# Shaping a nanobody against CcmA

An arginine on a target loop, set between a proline and a leucine, offered a binder three things at once: a positive charge, a long side chain to pack against, and backbone available for hydrogen bonding. It lay beside a phenylalanine-rich patch on CcmA, the ATP-binding protein of a bacterial heme ABC exporter.

Target sequence: MEGIILESVSKTFRHRPALFNWLGREQRGETRALTSVSLTVSAGTVLVLLGPNGSGKTTLLKLVSTMLLPDHGWISVNGADTRKQAGKVRQNVGFAVVTERSFFPRLTARENLEFFAALDDVARKCRKQQVETILQQVGLSHAADRLVMKFSSGMWQRLGIARALLKNPSVILLDEPTRSLDPGSATQFFDLVRTLAAQGAAVILATHSFQEALAVGDFVAVLDHGRLSAFRSLSALQQEEKLRSFYFESTGDFEESAQLVSRGA

Starting nanobody: EVQLVESGGGLVQPGGSLTLSCAASGFNIRILFMAWYRQAPGKKRELVAGIDSGDRTVYMDSVKGRFTISRDNAKNSVYLQMNSLRAEDTAVYYCAALISTGGRASDYWGQGTLVTVSS

In silico complex, binder last:
């Protein structure tokens, strides 16, 4: 079993056009979120996924997690096909989605995590300890008995990460997991990610931060307009300036201090 | 306006049975999780049983084997069949549901229904 494999994966979303336009208008609104993306993430490695907003990063994570199914191509998670064996894939995947807040706001963080740990079949004898360990790892021990409705957006994000880790998944998907963390908490989270990878997990971490990529990643993949525009070992890009240049050469994004006008071939 | 309504509470002898029900009402709702919590006087509330949209269930240790949670998607309802009731099961039982409307989930709680187990 080799972690995560995407082979020629495409995904298109179609918008429902205005009813009044269908007789005289041929153009449907559609977004090609991914076009023919192939990549592999081996067990024990961290792939950092870079790209502008709207480049397909979150769509790729949702496809690997079985929240979406590909229109073309296939995806394998530890040898299980995400379409044909979705239940088996979900047993092995932990996914922290920044935009989904599926917690009981009037329960505490501890009560929420215990509920979801039980639903994810965490062994009863280990359940309370696992919840305590995970709360500590995401920096929420101090708020364990606080109602989630009182949480800041950053605390909600940490709780989402905690939920993704409860079942000790072999595949971990992280969508901008440090966006609301202070620098100290972000460093502790990266140490956790490296530890999980060292124990055999395959990790995809989507971020906009070059510093985060260098701190945690083994490989970088750049998405641009739904296509995989570059893939490289981060050992070859050991400095932020080199990674930044690699990124801008691979995309047309010039919003930050970029002096280069470039697009990868 | 989502509302949860519990029913089925009451007085029952030890060893007896009750069925609690909880019905969710509202338009364009999608129920993600439903659970029963209980709170006895002077104690913290505790999870009794829960069920998700895929019929996975959870039970607290003291009720496992005696209580059964089930749901009826057509009626947006969840049921708690309580058998072999004991005095320690005496509590106010609350239905809680995590319900998505328009892609954002929030919880909703019923007003509670009293279960008294007494001879």
């Amino acid at each position: 079993m080799e972690g995560i494999i995407l082979e020629s994966v495409s995904k298109t979303f179609r918008h429902r056009p205005a009813l009044f336009n269908w007789l005289g208008r041929e153009q449907r609104g559609e977004t090609r979120a991914l076009t023919s993306v192939s990549l592999t993430v081996s067990a024990g490695t961290v792939l950092v996924l870079l790209g502008p907003n709207g480049s397909g990063k979150t769509t790729l994570l949702k496809l690997v997690s079985t929240m979406l199914l590909p229109d073309h191509g296939w995806i394998s998670v530890n040898g299980a096909d995400t379409r044909k064996q979705a239940g088996k894939v979900r047993q092995n995947v932990g996914f922290a989605v920044v935009t989904e807040r599926s917690f009981f706001p009037r329960l505490t963080a501890r009560e929420n995590l215990e509920f979801f740990a039980a639903l994810d079949d965490v062994a009863r004898k280990c359940r309370k300890q696992q919840v305590e360990t995970i709360l500590q790892q995401v920096g929420l021990s101090h708020a364990a008995d606080r109602l989630v409705m009182k949480f800041s957006s950053g605390m909600w994000q940490r709780l989402g990460i905690a939920r993704a880790l409860l079942k000790n998944p072999s595949v971990i998907l992280l969508d901008e997991p440090t966006r609301s963390l202070d620098p100290g908490s972000a460093t502790q989270f990266f140490d956790l990610v490296r530890t999980l990878a060292a124990q055999g997990a395959a990790v995809i971490l989507a971020t906009h931060s070059f510093q985060e990529a260098l701190a945690v990643g083994d490989f970088v993949a750049v998405l641009d307009h739904g296509r995989l525009s570059a893939f490289r070992s981060l050992s070859a890009l050991q400095q932020e300036e080199k990674l930044r240049s690699f990124y801008f050469e691979s995309t047309g994004d010039f919003e930050e201090s970029a002096q280069l006008v470039s697009r990868g071939a | 306006e989502v509302q949860l309504v519990e029913s089925g509470g009451g007085l029952v002898q030890p060893g007896g049975s009750l069925t609690l029900s909880c019905a969710a009402s509202g338009f364009n709702i999608r129920i993600l999780f439903m659970a029963w919590y209980r709170q006895a006087p002077g104690k913290k509330r505790e999870l009794v049983a829960g069920i998700d949209s895929g019929d996975r269930t959870v039970y607290m240790d003291s009720v496992k084997g005696r209580f059964t949670i089930s749901r009826d998607n057509a009626k947006n309802s969840v049921y708690l069949q309580m058998n072999s009731l004991r005095a320690e099961d005496t509590a106010v039982y609350y239905c809680a549901a995590l319900i998505s409307t328009g892609g954002r989930a929030s919880d909703y709680w019923g007003q509670g229904t009293l279960v008294t187990v007494s001879s």

All structures and binding effects described here were computed rather than measured. Residues are numbered sequentially along each chain, not by an antibody convention. Each step was compared with the baseline, the best design up to that point.

In the starting model, nanobody D107 in CDR3 paired with that arginine, target R106. Nanobody F33, L47 and V58 covered a helical surface formed by target F115, F116, A118 and L119. Further salt bridges joined nanobody R45, R56 and D61 to target E111, D120 and R124, respectively.

## Step 1: F33→W and S106→E

Together, F33→W and S106→E were predicted to impair binding. In CDR1, F33 had nestled against target F104, F115, F116 and L119, while S106 in CDR3 had only grazed target P105. The variant could not be placed reliably, so its contacts were unknown. Tryptophan may have been too bulky for the patch, but the added charge could also have contributed. Neither mutation was kept.

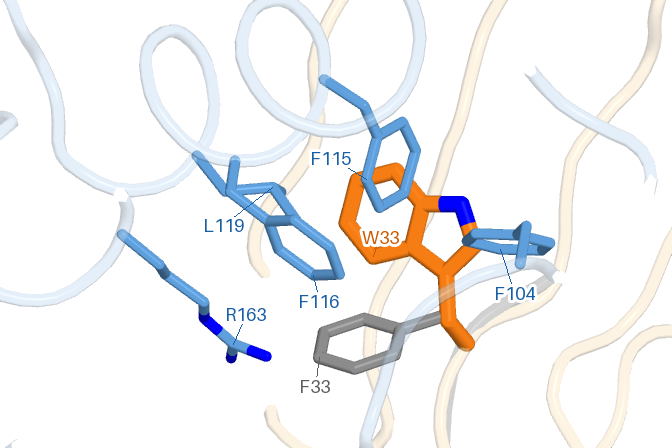
F33→W overlaid on the baseline pose, with the old side chain in gray, the new in orange, and target F104, F115, F116, L119 and R163 in blue. Here and below, any dashes link polar atoms that lie close in one sampled model; some don't hold up in repeat predictions, and the text doesn't count them.

## Step 2: R104→Q and D107→Y

With R104→Q and D107→Y, predicted affinity decreased sharply. Nanobody R104 had sat near target R101, so removing its charge might have eased repulsion. D107, however, had packed against target F104, P105 and R106, forming both a salt bridge to R106 and a hydrogen bond to its backbone. No dependable pose emerged. Losing the aspartate seemed the likelier cause, and the baseline stood.

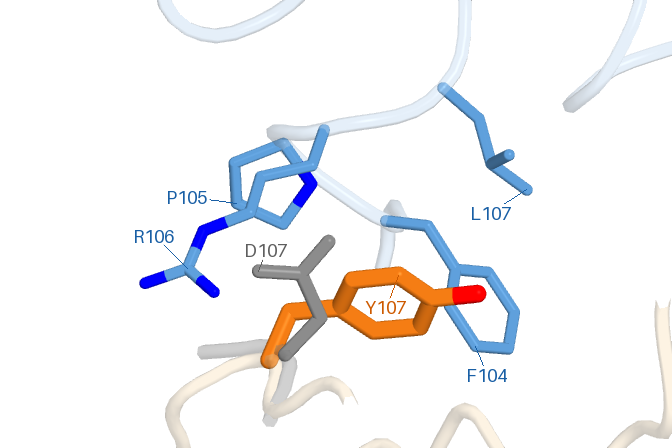
D107→Y overlaid on the baseline pose, with target F104, P105, R106 and L107.

## Step 3: D107→V

On its own, D107→V was predicted to impair binding severely. The model found no convincing placement, and the mutation was dropped. Valine is close to aspartate in size, but its side chain can neither pair with target R106 nor accept a hydrogen bond. This single change suggested that the loop needed polar chemistry as well as packing.

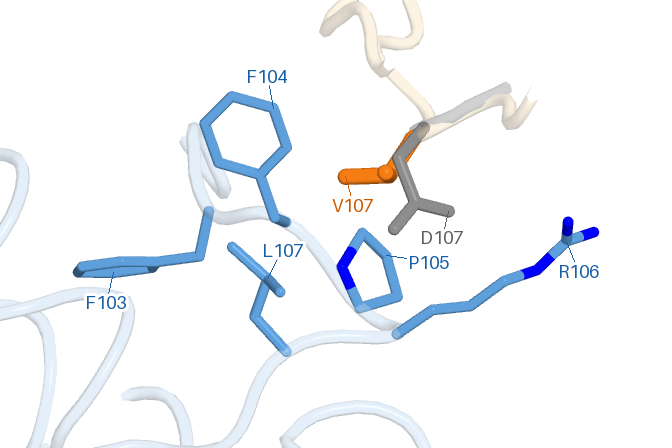
D107→V overlaid on the baseline pose, with target F103, F104, P105, R106 and L107.

## Step 4: F33→D and D107→K

Combining F33→D with D107→K greatly decreased predicted affinity. The variant's position was uncertain, but the original pose would have put a carboxylate in the target's hydrophobic patch and a positive lysine beside target R106. Either mismatch could have been costly, and both mutations were discarded.

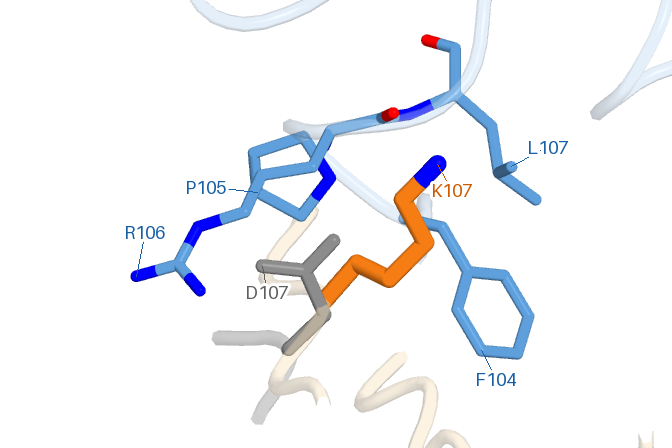
D107→K overlaid on the baseline pose, with target F104, P105, R106 and L107.

## Step 5: L32→Y and D107→W

The pair L32→Y and D107→W was predicted to impair binding heavily. L32 in CDR1 had merely brushed target S102, so it had little contact to lose. Tryptophan at 107 replaced the charged partner of target R106 with a large neutral ring, probably the greater disturbance. No trustworthy pose was available to confirm this, and the starting design remained the baseline.

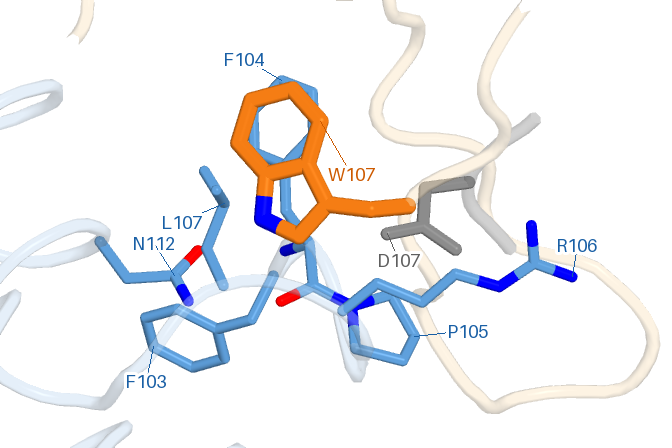
D107→W overlaid on the baseline pose, with target F103, F104, P105, R106, L107 and N112.

## Step 6: N28→S and S106→T

With N28→S and S106→T, predicted affinity increased. Position 28 in CDR1 made no persistent target contact before or after, and threonine at 106 touched target P105 as lightly as serine had. The contacts did not explain the gain, and neither mutation could be credited alone. Both entered the baseline.

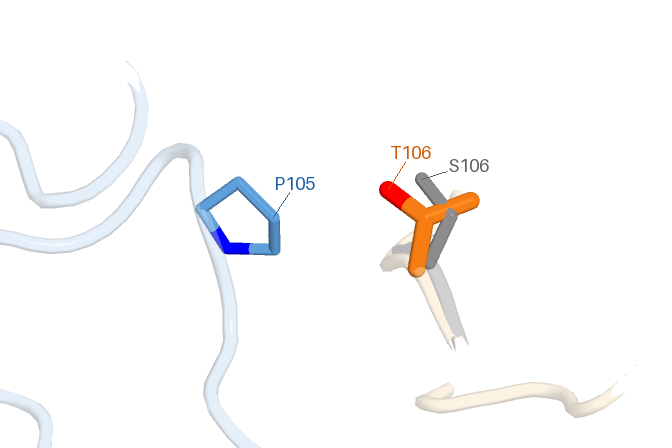
S106→T beside target P105.

## Step 7: Y59→K and A96→M

Introducing Y59→K and A96→M brought a large decrease in predicted affinity. Y59 in CDR2 had made no lasting target contact, and A96 in CDR3 had just reached target F104. The variant had no reliable pose. Methionine may have crowded a space suited to alanine, or losing the tyrosine may have unsettled the nanobody itself. The pair was set aside.

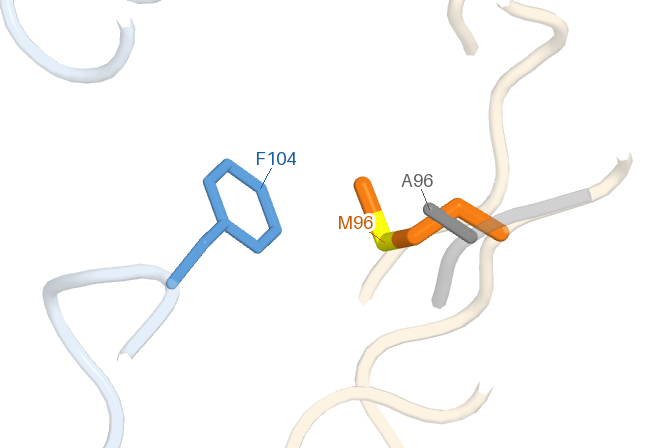
A96→M beside target F104.

## Step 8: V58→A

The single mutation V58→A was predicted to improve binding. Alanine at this CDR2 position kept valine's packing against target A118 and L119, and nanobody A35 gained packing against target F115. The smaller side chain plausibly let the nanobody settle closer to the helix. A58 was carried forward.

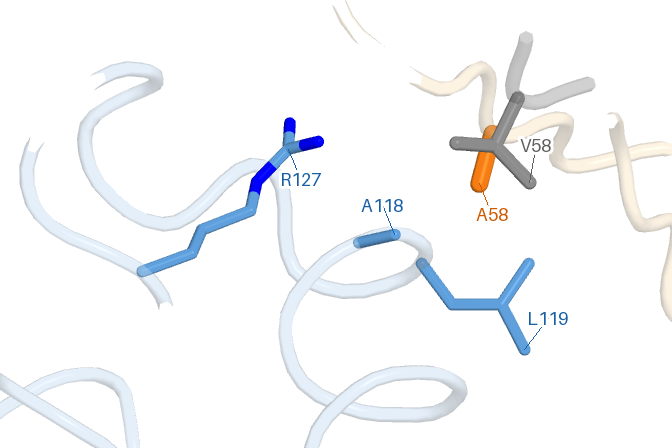
V58→A with target A118, L119 and R127.

## Step 9: R56→E and T106→S

After R56→E and T106→S, predicted affinity decreased steeply. R56 in CDR2 had lain against target L119 and formed a salt bridge with target D120. Glutamate lost the bridge and only skimmed L119, whereas position 106 kept its faint contact with target P105. Reversing the charge near an acidic residue was the more plausible cause, although it was not tested alone. The baseline was retained.

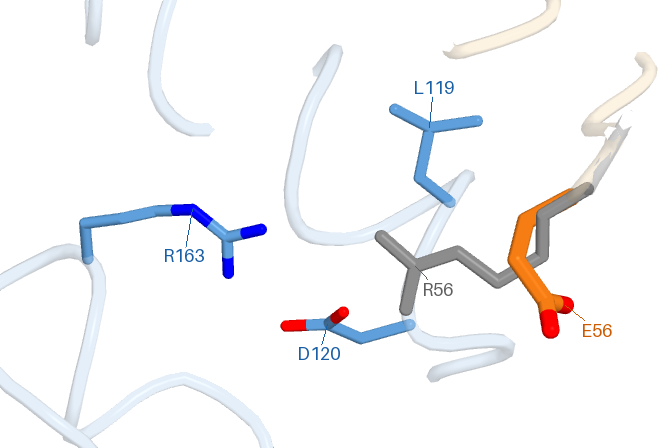
R56→E with target L119, D120 and R163.

## Step 10: A58→V and R104→E

Pairing A58→V with R104→E was predicted to impair binding. Valine still packed against target A118 and L119, but nanobody A35 lost its packing with target F115, mirroring step 8. Nanobody position 104 had no stable target contact with either charge. The result fitted a preference for alanine at 58, without excluding a cost from glutamate. Neither mutation was adopted.

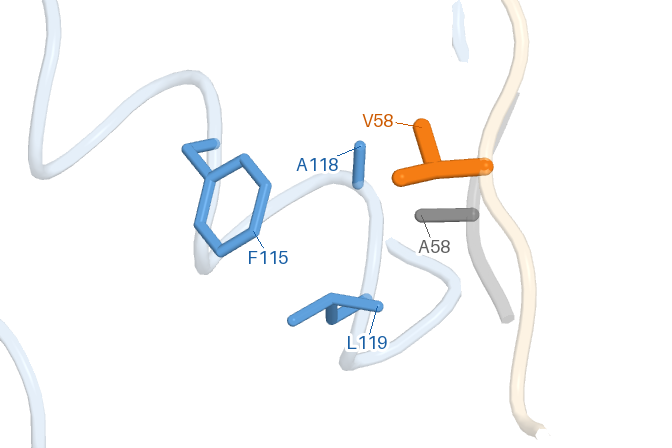
A58→V with target F115, A118 and L119.

## Step 11: D107→M

D107→M alone decreased predicted affinity. The nanobody adopted a different pose, in which methionine made only glancing contact with target A198 and none of aspartate's interactions with the R106 loop. The penalty was smaller than with valine, but even a flexible hydrophobic chain apparently could not replace the carboxylate. D107 stayed.

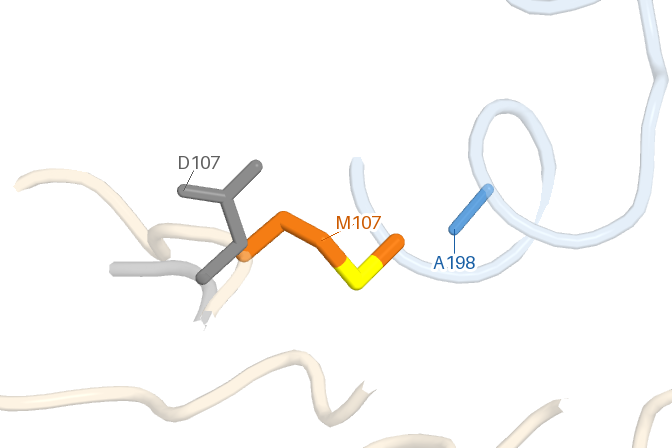
D107→M near target A198, with the old binder overlaid on the variant's pose.

## Step 12: T101→V and R104→E

Within CDR3, T101→V and R104→E were predicted to impair binding. Neither position engaged the target consistently before or after, so the contacts offered no explanation. R104→E had also appeared in step 10, but never alone, leaving its own effect unresolved. The baseline did not change.

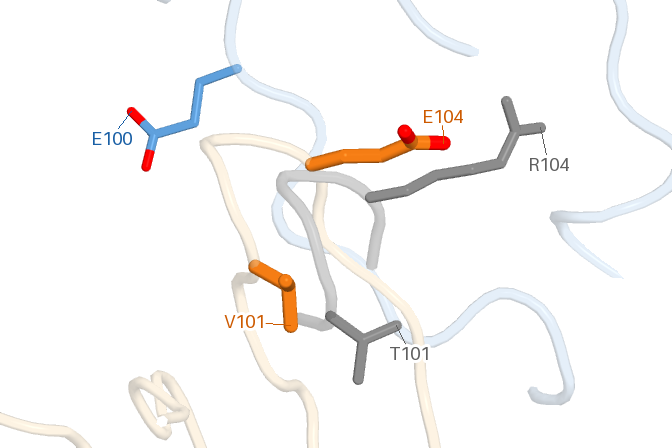
R104→E and T101→V with target E100.

## Step 13: F33→L and M34→A

Within CDR1, F33→L and M34→A increased predicted affinity. Leucine retained packing against target F104, F115 and F116 but gave up L119, and nanobody L98 no longer packed against target F104. Position 34 remained in marginal contact with target F115. These losses did not account for the gain. Smaller side chains may have relieved crowding, though their separate roles were unknown. Both joined the baseline.

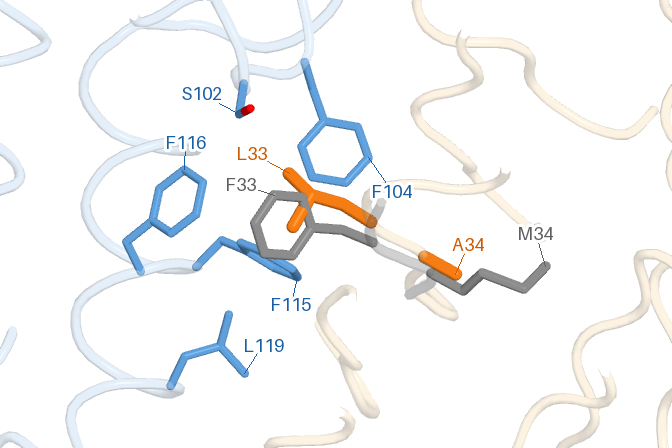
F33→L and M34→A with target S102, F104, F115, F116 and L119.

## Step 14: A58→V and A105→S

When A58→V accompanied A105→S, predicted affinity decreased. In CDR3, serine formed a hydrogen bond to the backbone of target R101, where alanine had made no steady contact. Position 58 still rested on target A118 and L119. Given step 8, valine's bulk may have outweighed any benefit from the new bond. Both mutations were left behind.

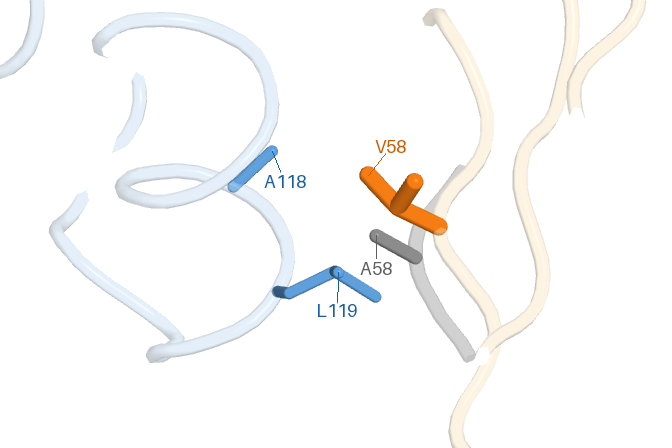
A58→V with target A118 and L119.

## Step 15: G50→A and D107→R

G50→A with D107→R was predicted to impair binding greatly. G50 in CDR2 had lightly touched target F115 and L119, so an added methyl group might have crowded them. Arginine at 107 would have turned the salt bridge with target R106 into a meeting of like charges. Without a credible pose, both explanations remained inferences, and the baseline held.

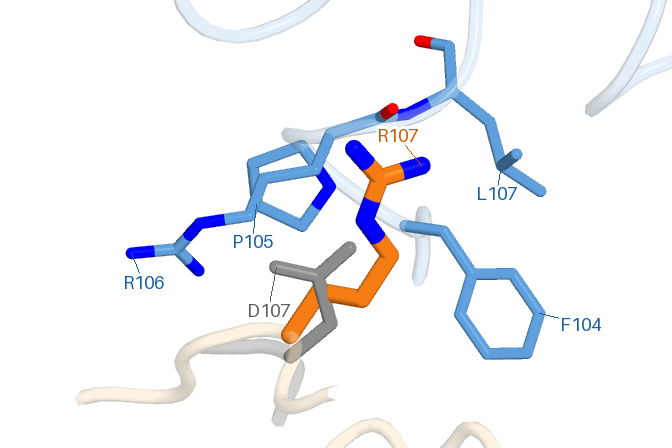
D107→R overlaid on the baseline pose, with target F104, P105, R106 and L107.

## The design with N28→S, F33→L, M34→A, V58→A and S106→T

The best design overall came from step 13. Its predicted affinity was far higher than that of the start, and its interface was modelled with moderate confidence.

Final nanobody: EVQLVESGGGLVQPGGSLTLSCAASGFSIRILLAAWYRQAPGKKRELVAGIDSGDRTAYMDSVKGRFTISRDNAKNSVYLQMNSLRAEDTAVYYCAALISTGGRATDYWGQGTLVTVSS

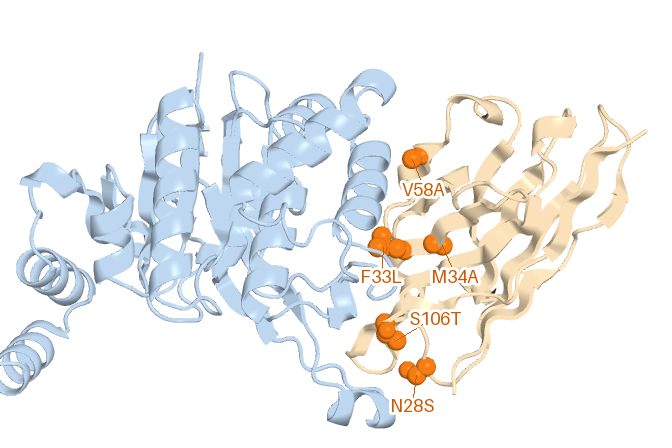
The final complex, with the target in pale blue, the binder in pale orange, and side chains that differ from the start as orange spheres.

The predictions most clearly favored aspartate at nanobody 107, where it engaged both the charge and the backbone of target R106. Every variant with an aromatic, aliphatic or basic replacement fared worse. They also appeared to favor arginine at nanobody 56, opposite target D120.

Against the target's hydrophobic helix, they favored modest nonpolar side chains: alanine at nanobody 58, and leucine at 33 together with alanine at 34. Nanobody A35 and L47 covered target F115, while Y37, L98 and W109 packed along the target loop, and R45 and D61 supplied salt bridges. These supporting positions were never varied.

Overall, the predictions favored keeping the charge pairs and avoiding valine at nanobody 58. More tentatively, because the evidence came from paired mutations, they argued against tryptophan or aspartate at 33, glutamate at 56 and added bulk at 96.